# Designing a nanobody against a LysR family protein

The target is a LysR family transcriptional regulator substrate-binding protein from Nonomuraea.

Target sequence: MRFADEFLAVVPRRHPLAGRDRAGLAELVEAGVADPGGTCGPLLAEGFEAHGVEWRPAHVVRDVATVLAMADAGITAGVVPAIAAPRPAPPGVVLLPLDPPLHRTVYIRYRSGDDRAALLAEHLAAR

Starting nanobody, numbered sequentially along the chain: QVQLQESGGGLVQPGGSLRLSCAASGTTLGNNLTGWYRQAPGKERELVASIFRSGRTDYAESVEGRFTISRDNVKNTLYLQMNSLKPEDTAMYYCRDFATNSWGQGTQVTVSS

Modelled complex:
Amino acid sequence: MRFADEFLAVVPRRHPLAGRDRAGLAELVEAGVADPGGTCGPLLAEGFEAHGVEWRPAHVVRDVATVLAMADAGITAGVVPAIAAPRPAPPGVVLLPLDPPLHRTVYIRYRSGDDRAALLAEHLAAR
Amino acid sequence: QVQLQESGGGLVQPGGSLRLSCAASGTTLGNNLTGWYRQAPGKERELVASIFRSGRTDYAESVEGRFTISRDNVKNTLYLQMNSLKPEDTAMYYCRDFATNSWGQGTQVTVSS
């Protein structure tokens, strides 16, 4: 099963971008941005560069939780997959859609008849 | 190594003006989001003004119309022109380069009659 997941900006509340409806790609990079690493890194590089913005993270970390913690502490903005974002967001950040939006494809493979995996896939696709 | 040095603070009467400067080395301010924060005693540090690479500026509601942020890319220096100063503007003012998460040491502004 495949579904689209978008990337979101994680912006500290006391940050120039925090009052915006959307985070511009170029503005986010010039503000300093944390890359969660893993499979997100190459996808973010590709997506930003496809829109004429050099992907130049100020921090490259090992997971989404670290990006969120740094942003909640006011250290940096970041980019995370929407599916990995906590609900509710940490009190020190806001989550903003990117402008333009960037998406990734998420793949879930399961055996035929695995009802729990199928139910999870339907839940993630509906988000 | 990034270094930011604020200057231009001081004591001024209500209604007066000051111009703060932030000289930078080890970073190019014109490529980065940069701004000014302030912190009054017993309060949290708050964003006052910011300027993007494009030159777009944003201001806190409390200072809009009175403060102007600007940048001299040749001198690699950020400025804050503060006019019509009020006692509630009394604070330590800090410049920040967001991309490097670098801060200056601060410069004190005191508005008192």

All structures and binding effects here are computed estimates that only experiments could confirm.

## 1. What happens with lysine at 96 and asparagine at 98?

R96K/F98N is predicted to destabilize the complex severely. In the starting design, our template, these CDR3 residues do different jobs: R96 hydrogen-bonds to the backbone of target G74, and F98 rests against target H15, P16 and A31. With a shorter basic side chain and a small amide in place of the ring, the nanobody cannot be placed reliably. Either replacement could be responsible.

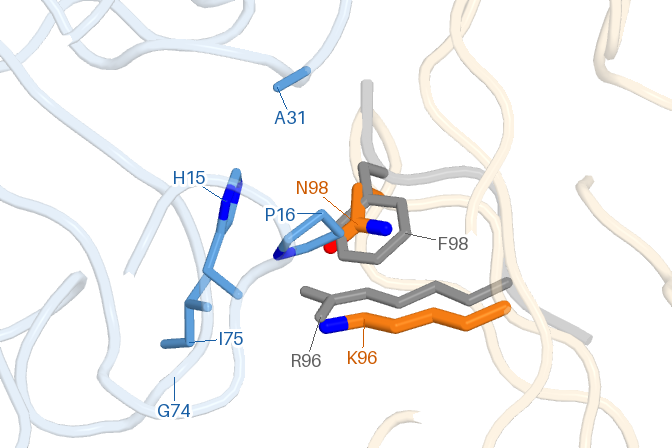
R96K/F98N near target H15, P16, A31, G74 and I75, with old side chains gray, new ones orange and target residues blue. Throughout, dashed lines are the polar contacts of just the one model drawn; the text follows the consensus of the predictions, so the two can differ.

## 2. How does isoleucine compare with leucine at 33?

With L33I, predicted affinity is lower. Both versions of this CDR1 residue touch target P16, E30 and A31 and form a backbone-to-backbone hydrogen bond with E30. The differences appear in CDR2, where F52 loses contact with target E30 and R53 trades its backbone hydrogen bond to E30 for simple packing. Isoleucine branches closer to the main chain, which may unsettle the fit of these neighbors.

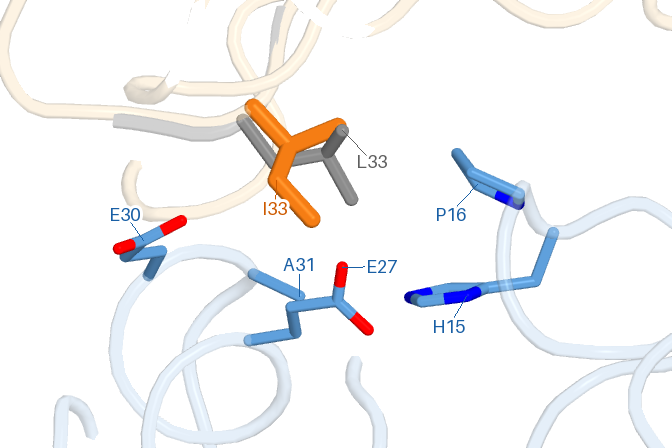
L33I beside target P16, E30 and A31.

## 3. What does methionine do at 101?

N101M is less likely to bind than the template, by the model. In CDR3, N101 lies against target I75, while the longer methionine also reaches target H59 and T76. Touching more of the target evidently guarantees nothing, and the contacts do not explain the decline.

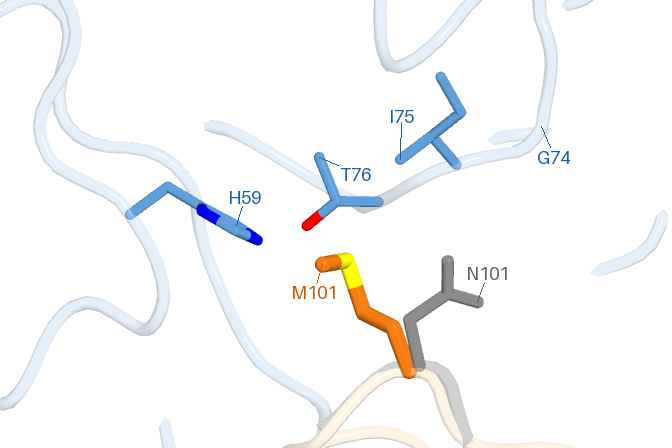
N101M with target H59, I75 and T76.

## 4. How do valine at 52 and isoleucine at 56 fare in CDR2?

Predicted affinity falls steeply with F52V/R56I, and the model finds no trustworthy arrangement for the complex. The template's F52 spreads across target P16, L17, R20, E27 and E30, a surface too broad for valine to cover. Binder R56 sits near target R20, so replacing it should remove a repulsion between positive charges. Any such relief fails to rescue the pair.

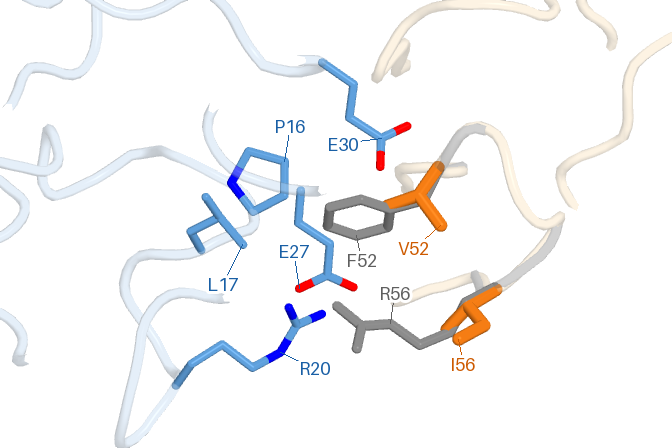
F52V/R56I laid onto the earlier design's pose, near target P16, L17, R20, E27 and E30.

## 5. What is the effect of tyrosine at 53?

R53Y is far inferior to the template by the score. R53, in CDR2, hydrogen-bonds to target E30 through its backbone, which tyrosine could in principle do too. Yet the variant has no dependable docking position. A rigid, bulky ring may be hard to accommodate so close to E30.

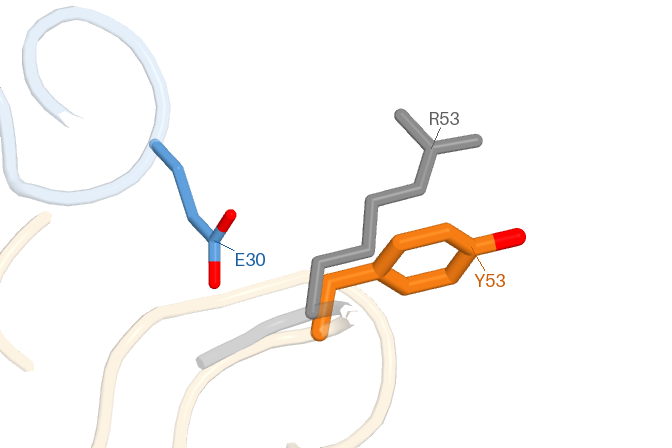
R53Y next to target E30.

## 6. What if position 96 is serine?

R96S is predicted to destabilize the complex greatly. The arginine's hydrogen bond to the backbone of target G74 disappears, and serine makes no lasting contact of its own. Binder F98 also loses touch with target H15. Arginine's long reach and hydrogen-bonding tip probably anchor CDR3 to the target loop, helping to seat the nearby ring.

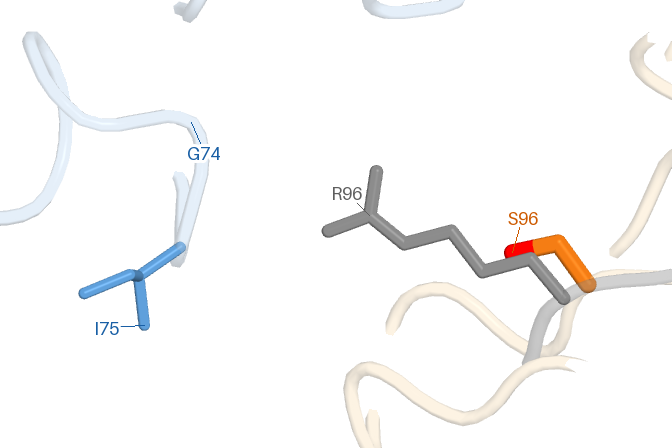
R96S opposite target G74 and I75.

## 7. How does serine at 96 behave alongside threonine at 54?

For S54T/R96S, predicted affinity is much lower than the template's, and the binding geometry becomes uncertain. S54, in CDR2, only grazes target E30, whereas R96 supplies the bond to target G74. R96S was already very costly alone, so this design says little about threonine except that it does not compensate.

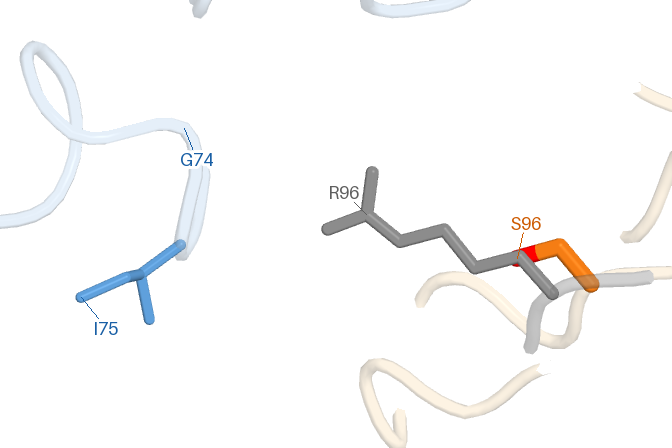
The R96S replacement from this design, with target G74 and I75.

## 8. How does methionine compare with leucine at 33?

L33M is inferior by the score. Methionine preserves leucine's contacts with target P16, E30 and A31, including the backbone hydrogen bond, and extends to target L17. Nothing here accounts directly for the result. Together with L33I, it suggests that this helical patch suits leucine's particular shape, beyond a general preference for hydrophobic side chains.

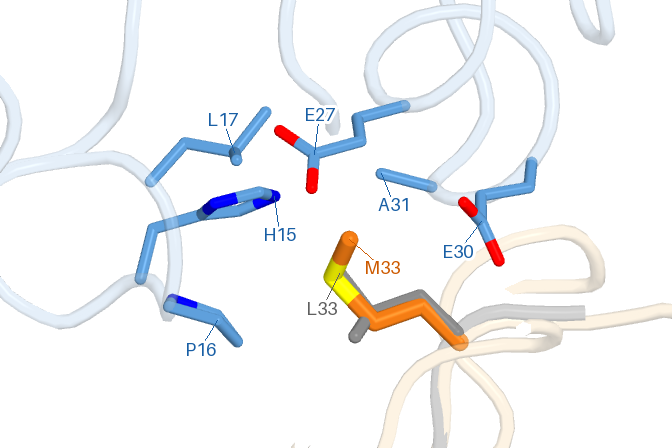
L33M among target P16, L17, E30 and A31.

## 9. What follows from neutral amides at 56 and 58?

R56Q/D58N is much less likely to bind, by the model. In the template's CDR2, R56 brings a like charge close to target R20, while D58 forms a salt bridge with that same arginine. The replacements remove both interactions, leaving Q56 to brush target R20 and E27, and N58 to brush P16 and R20. The lost attraction may outweigh the relieved repulsion, though neither replacement is tested alone.

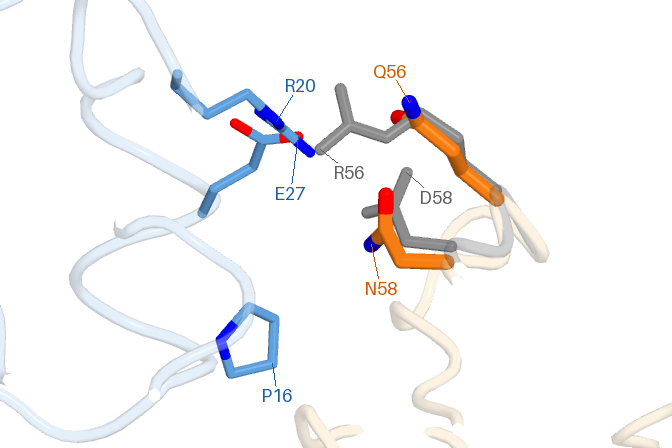
R56Q/D58N near target P16, R20 and E27.

## 10. What do glutamine at 96 and tyrosine at 98 do?

Predicted affinity drops sharply with R96Q/F98Y, and the model cannot settle on a bound structure. Glutamine is shorter than the arginine that reaches target G74, and it is uncharged. Tyrosine adds a polar hydroxyl to the ring that meets target H15, P16 and A31. Losing R96 could be enough to explain the result, so tyrosine's own effect remains unknown.

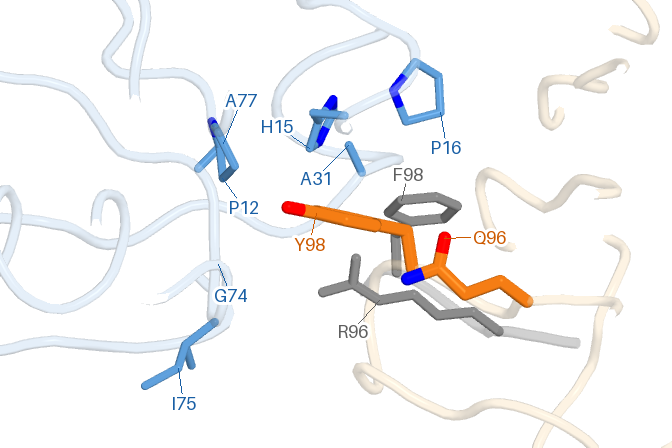
R96Q/F98Y with target H15, P16, A31, G74 and I75.

## 11. What does valine at 52 do by itself?

F52V alone is predicted to destabilize the complex substantially. As in design 4, no reliable placement emerges, so that outcome did not require R56I. The phenylalanine ring probably matters because it covers target P16 and L17 along with the carbon-rich stems of R20, E27 and E30. Valine is hydrophobic too, but offers much less surface.

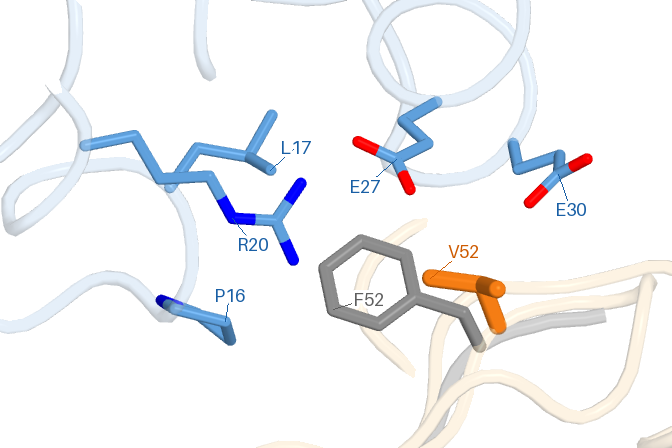
F52V facing target P16, L17, R20, E27 and E30.

## 12. What is the effect of serine at 53?

With R53S, predicted affinity rises. Serine keeps the backbone hydrogen bond to target E30 and adds a bond from its hydroxyl. Binder L33 also shifts its own backbone bond from the main chain of E30 to the side chain. A small donor seems well suited to this carboxylate, even at the price of a positive charge, which also fits the poor showing of bulky tyrosine. R53S joins the template.

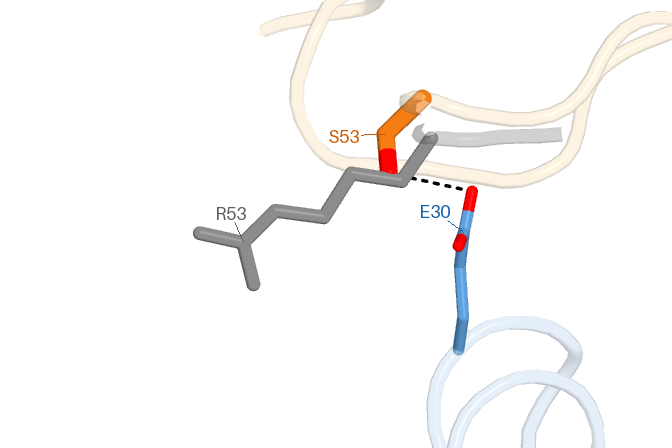
R53S beside target E30.

## 13. How does serine at 96 fare in the updated template?

R96S is far inferior by the score here too. In this template, R96 bonds to the backbones of both target G74 and I75, while serine holds on to neither. Binder L47 loses target H15, binder N101 loses target I75, and binder L33 returns to bonding with the main chain of target E30. These scattered changes suggest that R96 helps position the whole nanobody.

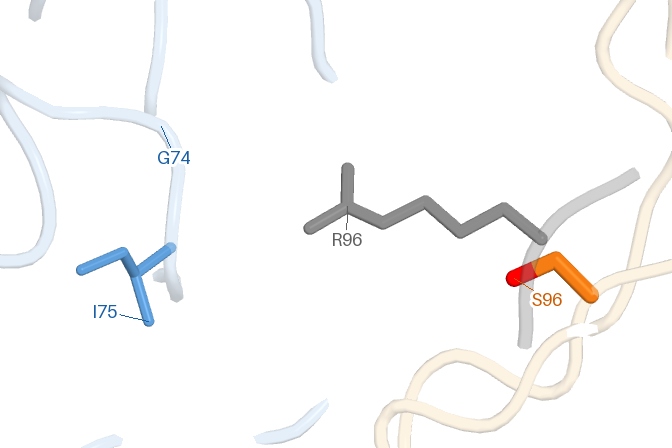
R96S in the S53 background, with target G74 and I75.

## 14. What if position 98 is valine?

F98V makes the nanobody far less likely to bind, by the model. Valine still touches target H15 and P16 but no longer reaches A31, and the nanobody shifts on the target. Binder L47 loses target H15, and R96 loses its bond to the backbone of target I75. Phenylalanine probably acts as a spacer, filling the gap between H15, P16 and A31 and holding its neighbors in register.

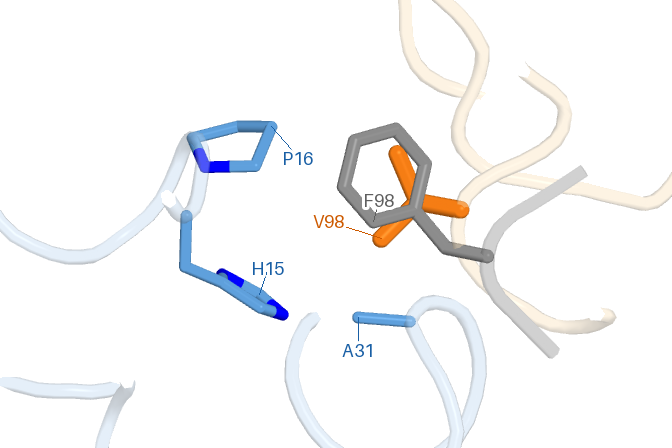
F98V against target H15, P16 and A31.

## 15. What happens with threonine at 53 and leucine at 98?

Predicted affinity is far lower for S53T/F98L, whose position on the target cannot be established with confidence. Threonine retains a hydroxyl but adds a methyl group where S53 bonds to target E30. Leucine lacks the flat ring that meets target H15, P16 and A31. F98V makes the lost ring a plausible cause, but the two effects cannot be separated.

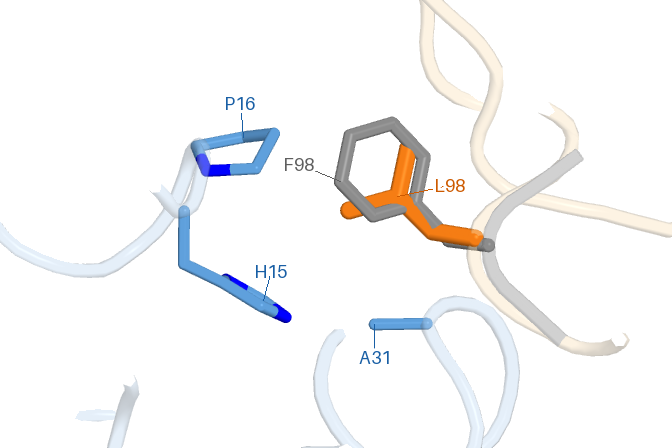
The F98L replacement from this design, with target H15, P16 and A31.

## 16. What does arginine do at 99?

A99R is predicted to stabilize the complex. The CDR3 alanine only skims target E30, A31, G32 and A58. Arginine lies along target G32, R56 and A58, hydrogen-bonds to the backbones of target V29 and R56, and makes a backbone-to-backbone bond with target A31. Its charge comes close to that of target R56, but the new bonds and packing apparently outweigh the repulsion. Like R96, it seems to suit a surface offering backbone carbonyls. A99R enters the template.

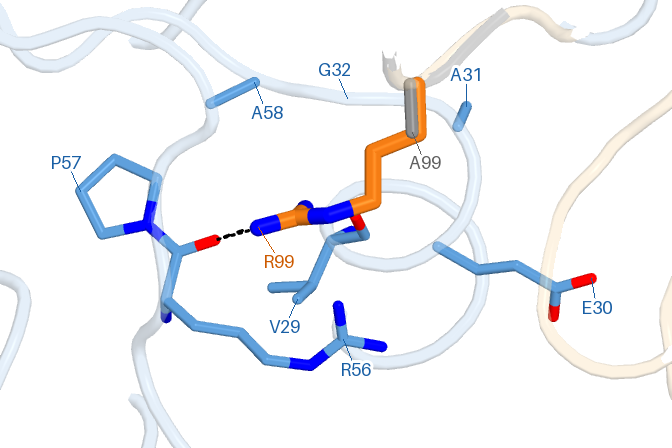
A99R among target V29, A31, G32, R56 and A58.

## 17. How do serine at 32 and alanine at 52 fare?

N32S/F52A lowers predicted affinity drastically and leaves no credible bound arrangement. N32, in CDR1, has only a glancing contact with target E30, whereas F52 in this template covers target L17, E27 and E30. Alanine removes even more of that side chain than valine did. The missing ring is the likelier cause, although N32S is not tested separately.

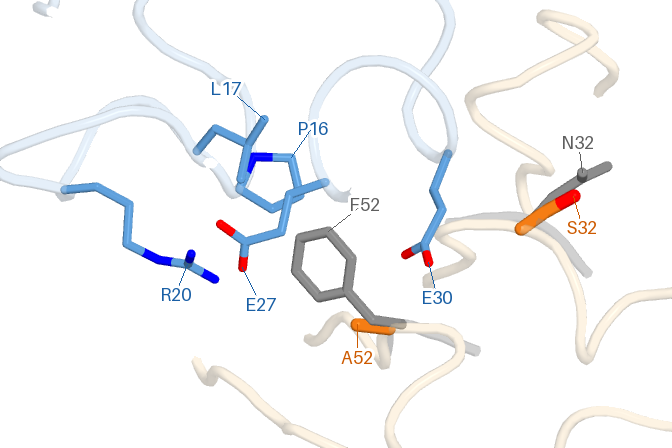
N32S/F52A near target L17, E27 and E30.

## 18. What follows from tryptophan at 52 and serine at 100?

Predicted affinity is higher with F52W/T100S. Tryptophan maintains the contacts with target L17, E27 and E30 and extends to A31. Position 100, in CDR3, has no persistent target contact as either threonine or serine. Broader aromatic coverage would fit the poor results with smaller residues at 52, but T100S could contribute indirectly, so neither replacement earns sole credit. Both pass into the template.

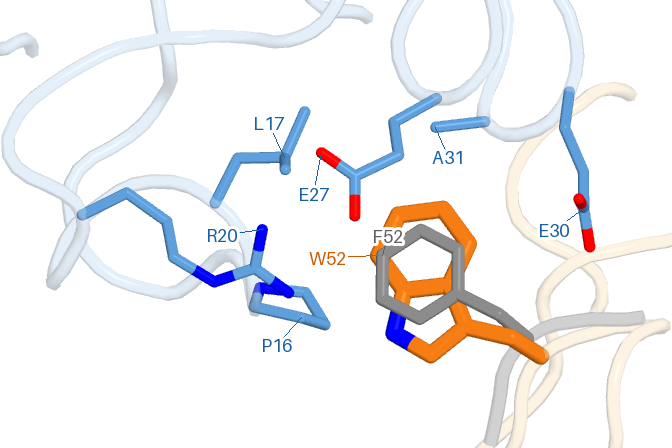
The F52W replacement from this design, with target L17, E27, E30 and A31.

## 19. What do histidine at 96 and arginine at 98 do?

R96H/F98R is markedly inferior by the score. H96 makes no consistent contact in place of the arginine's bonds to target G74 and I75. R98 touches target H15 and A31 and gains a hydrogen bond to the backbone of target R14, but gives up phenylalanine's contact with P16. Binder L47 also loses target H15. The new bond apparently cannot offset these combined losses, and the template stays unchanged.

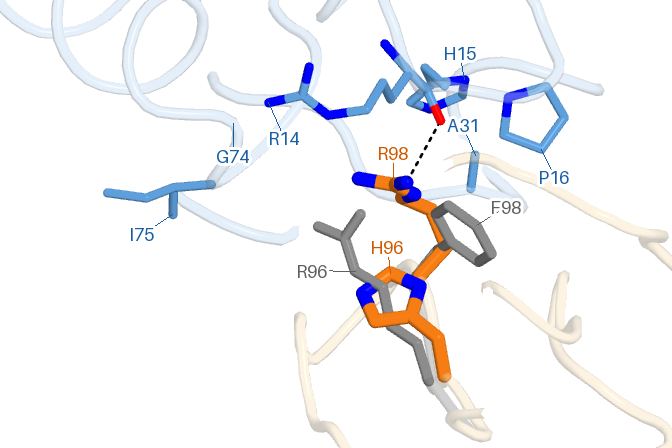
R96H/F98R with target R14, H15, P16, A31, G74 and I75.

## Which design leads overall?

Design 18 leads, carrying F52W/R53S/A99R/T100S. Its predicted affinity is far higher than that of the starting nanobody, and its interface is modelled with confidence.

Final sequence: QVQLQESGGGLVQPGGSLRLSCAASGTTLGNNLTGWYRQAPGKERELVASIWSSGRTDYAESVEGRFTISRDNVKNTLYLQMNSLKPEDTAMYYCRDFRSNSWGQGTQVTVSS

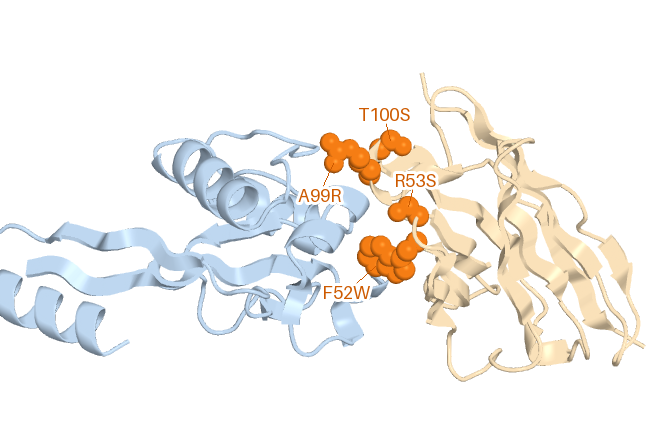
The whole final complex, with the target pale blue, the binder pale orange and side chains that differ from the start shown as orange spheres.

## What does this target want from a binder?

The predictions favor shape-matched packing over the target's helical residues P16, L17, E27, E30 and A31. On the binder, that means a large aromatic at 52, phenylalanine at 98 and leucine at 33. Beside this patch, a small hydrogen-bond donor at 53, serine, suits target E30.

They also favor long side chains that can bond to the target's backbone. Binder R96 reaches target G74 and I75, and every design that replaces it is predicted to bind far less well. Binder R99 reaches target V29 and R56 despite the like charge nearby.

The framework completes the modelled interface, with binder Y37, E44 and R45 engaging target R14, and binder L47 meeting target H15 and P16. These positions were never varied, so their preferences remain unknown.

The predictions argue against shrinking the rings at 52 or 98, shortening 96, placing tyrosine at 53, or neutralizing binder 56 and 58 together. They also discourage isoleucine at 33 and methionine at 33 or 101, where preserving or even widening the contact with the target still lowers predicted affinity.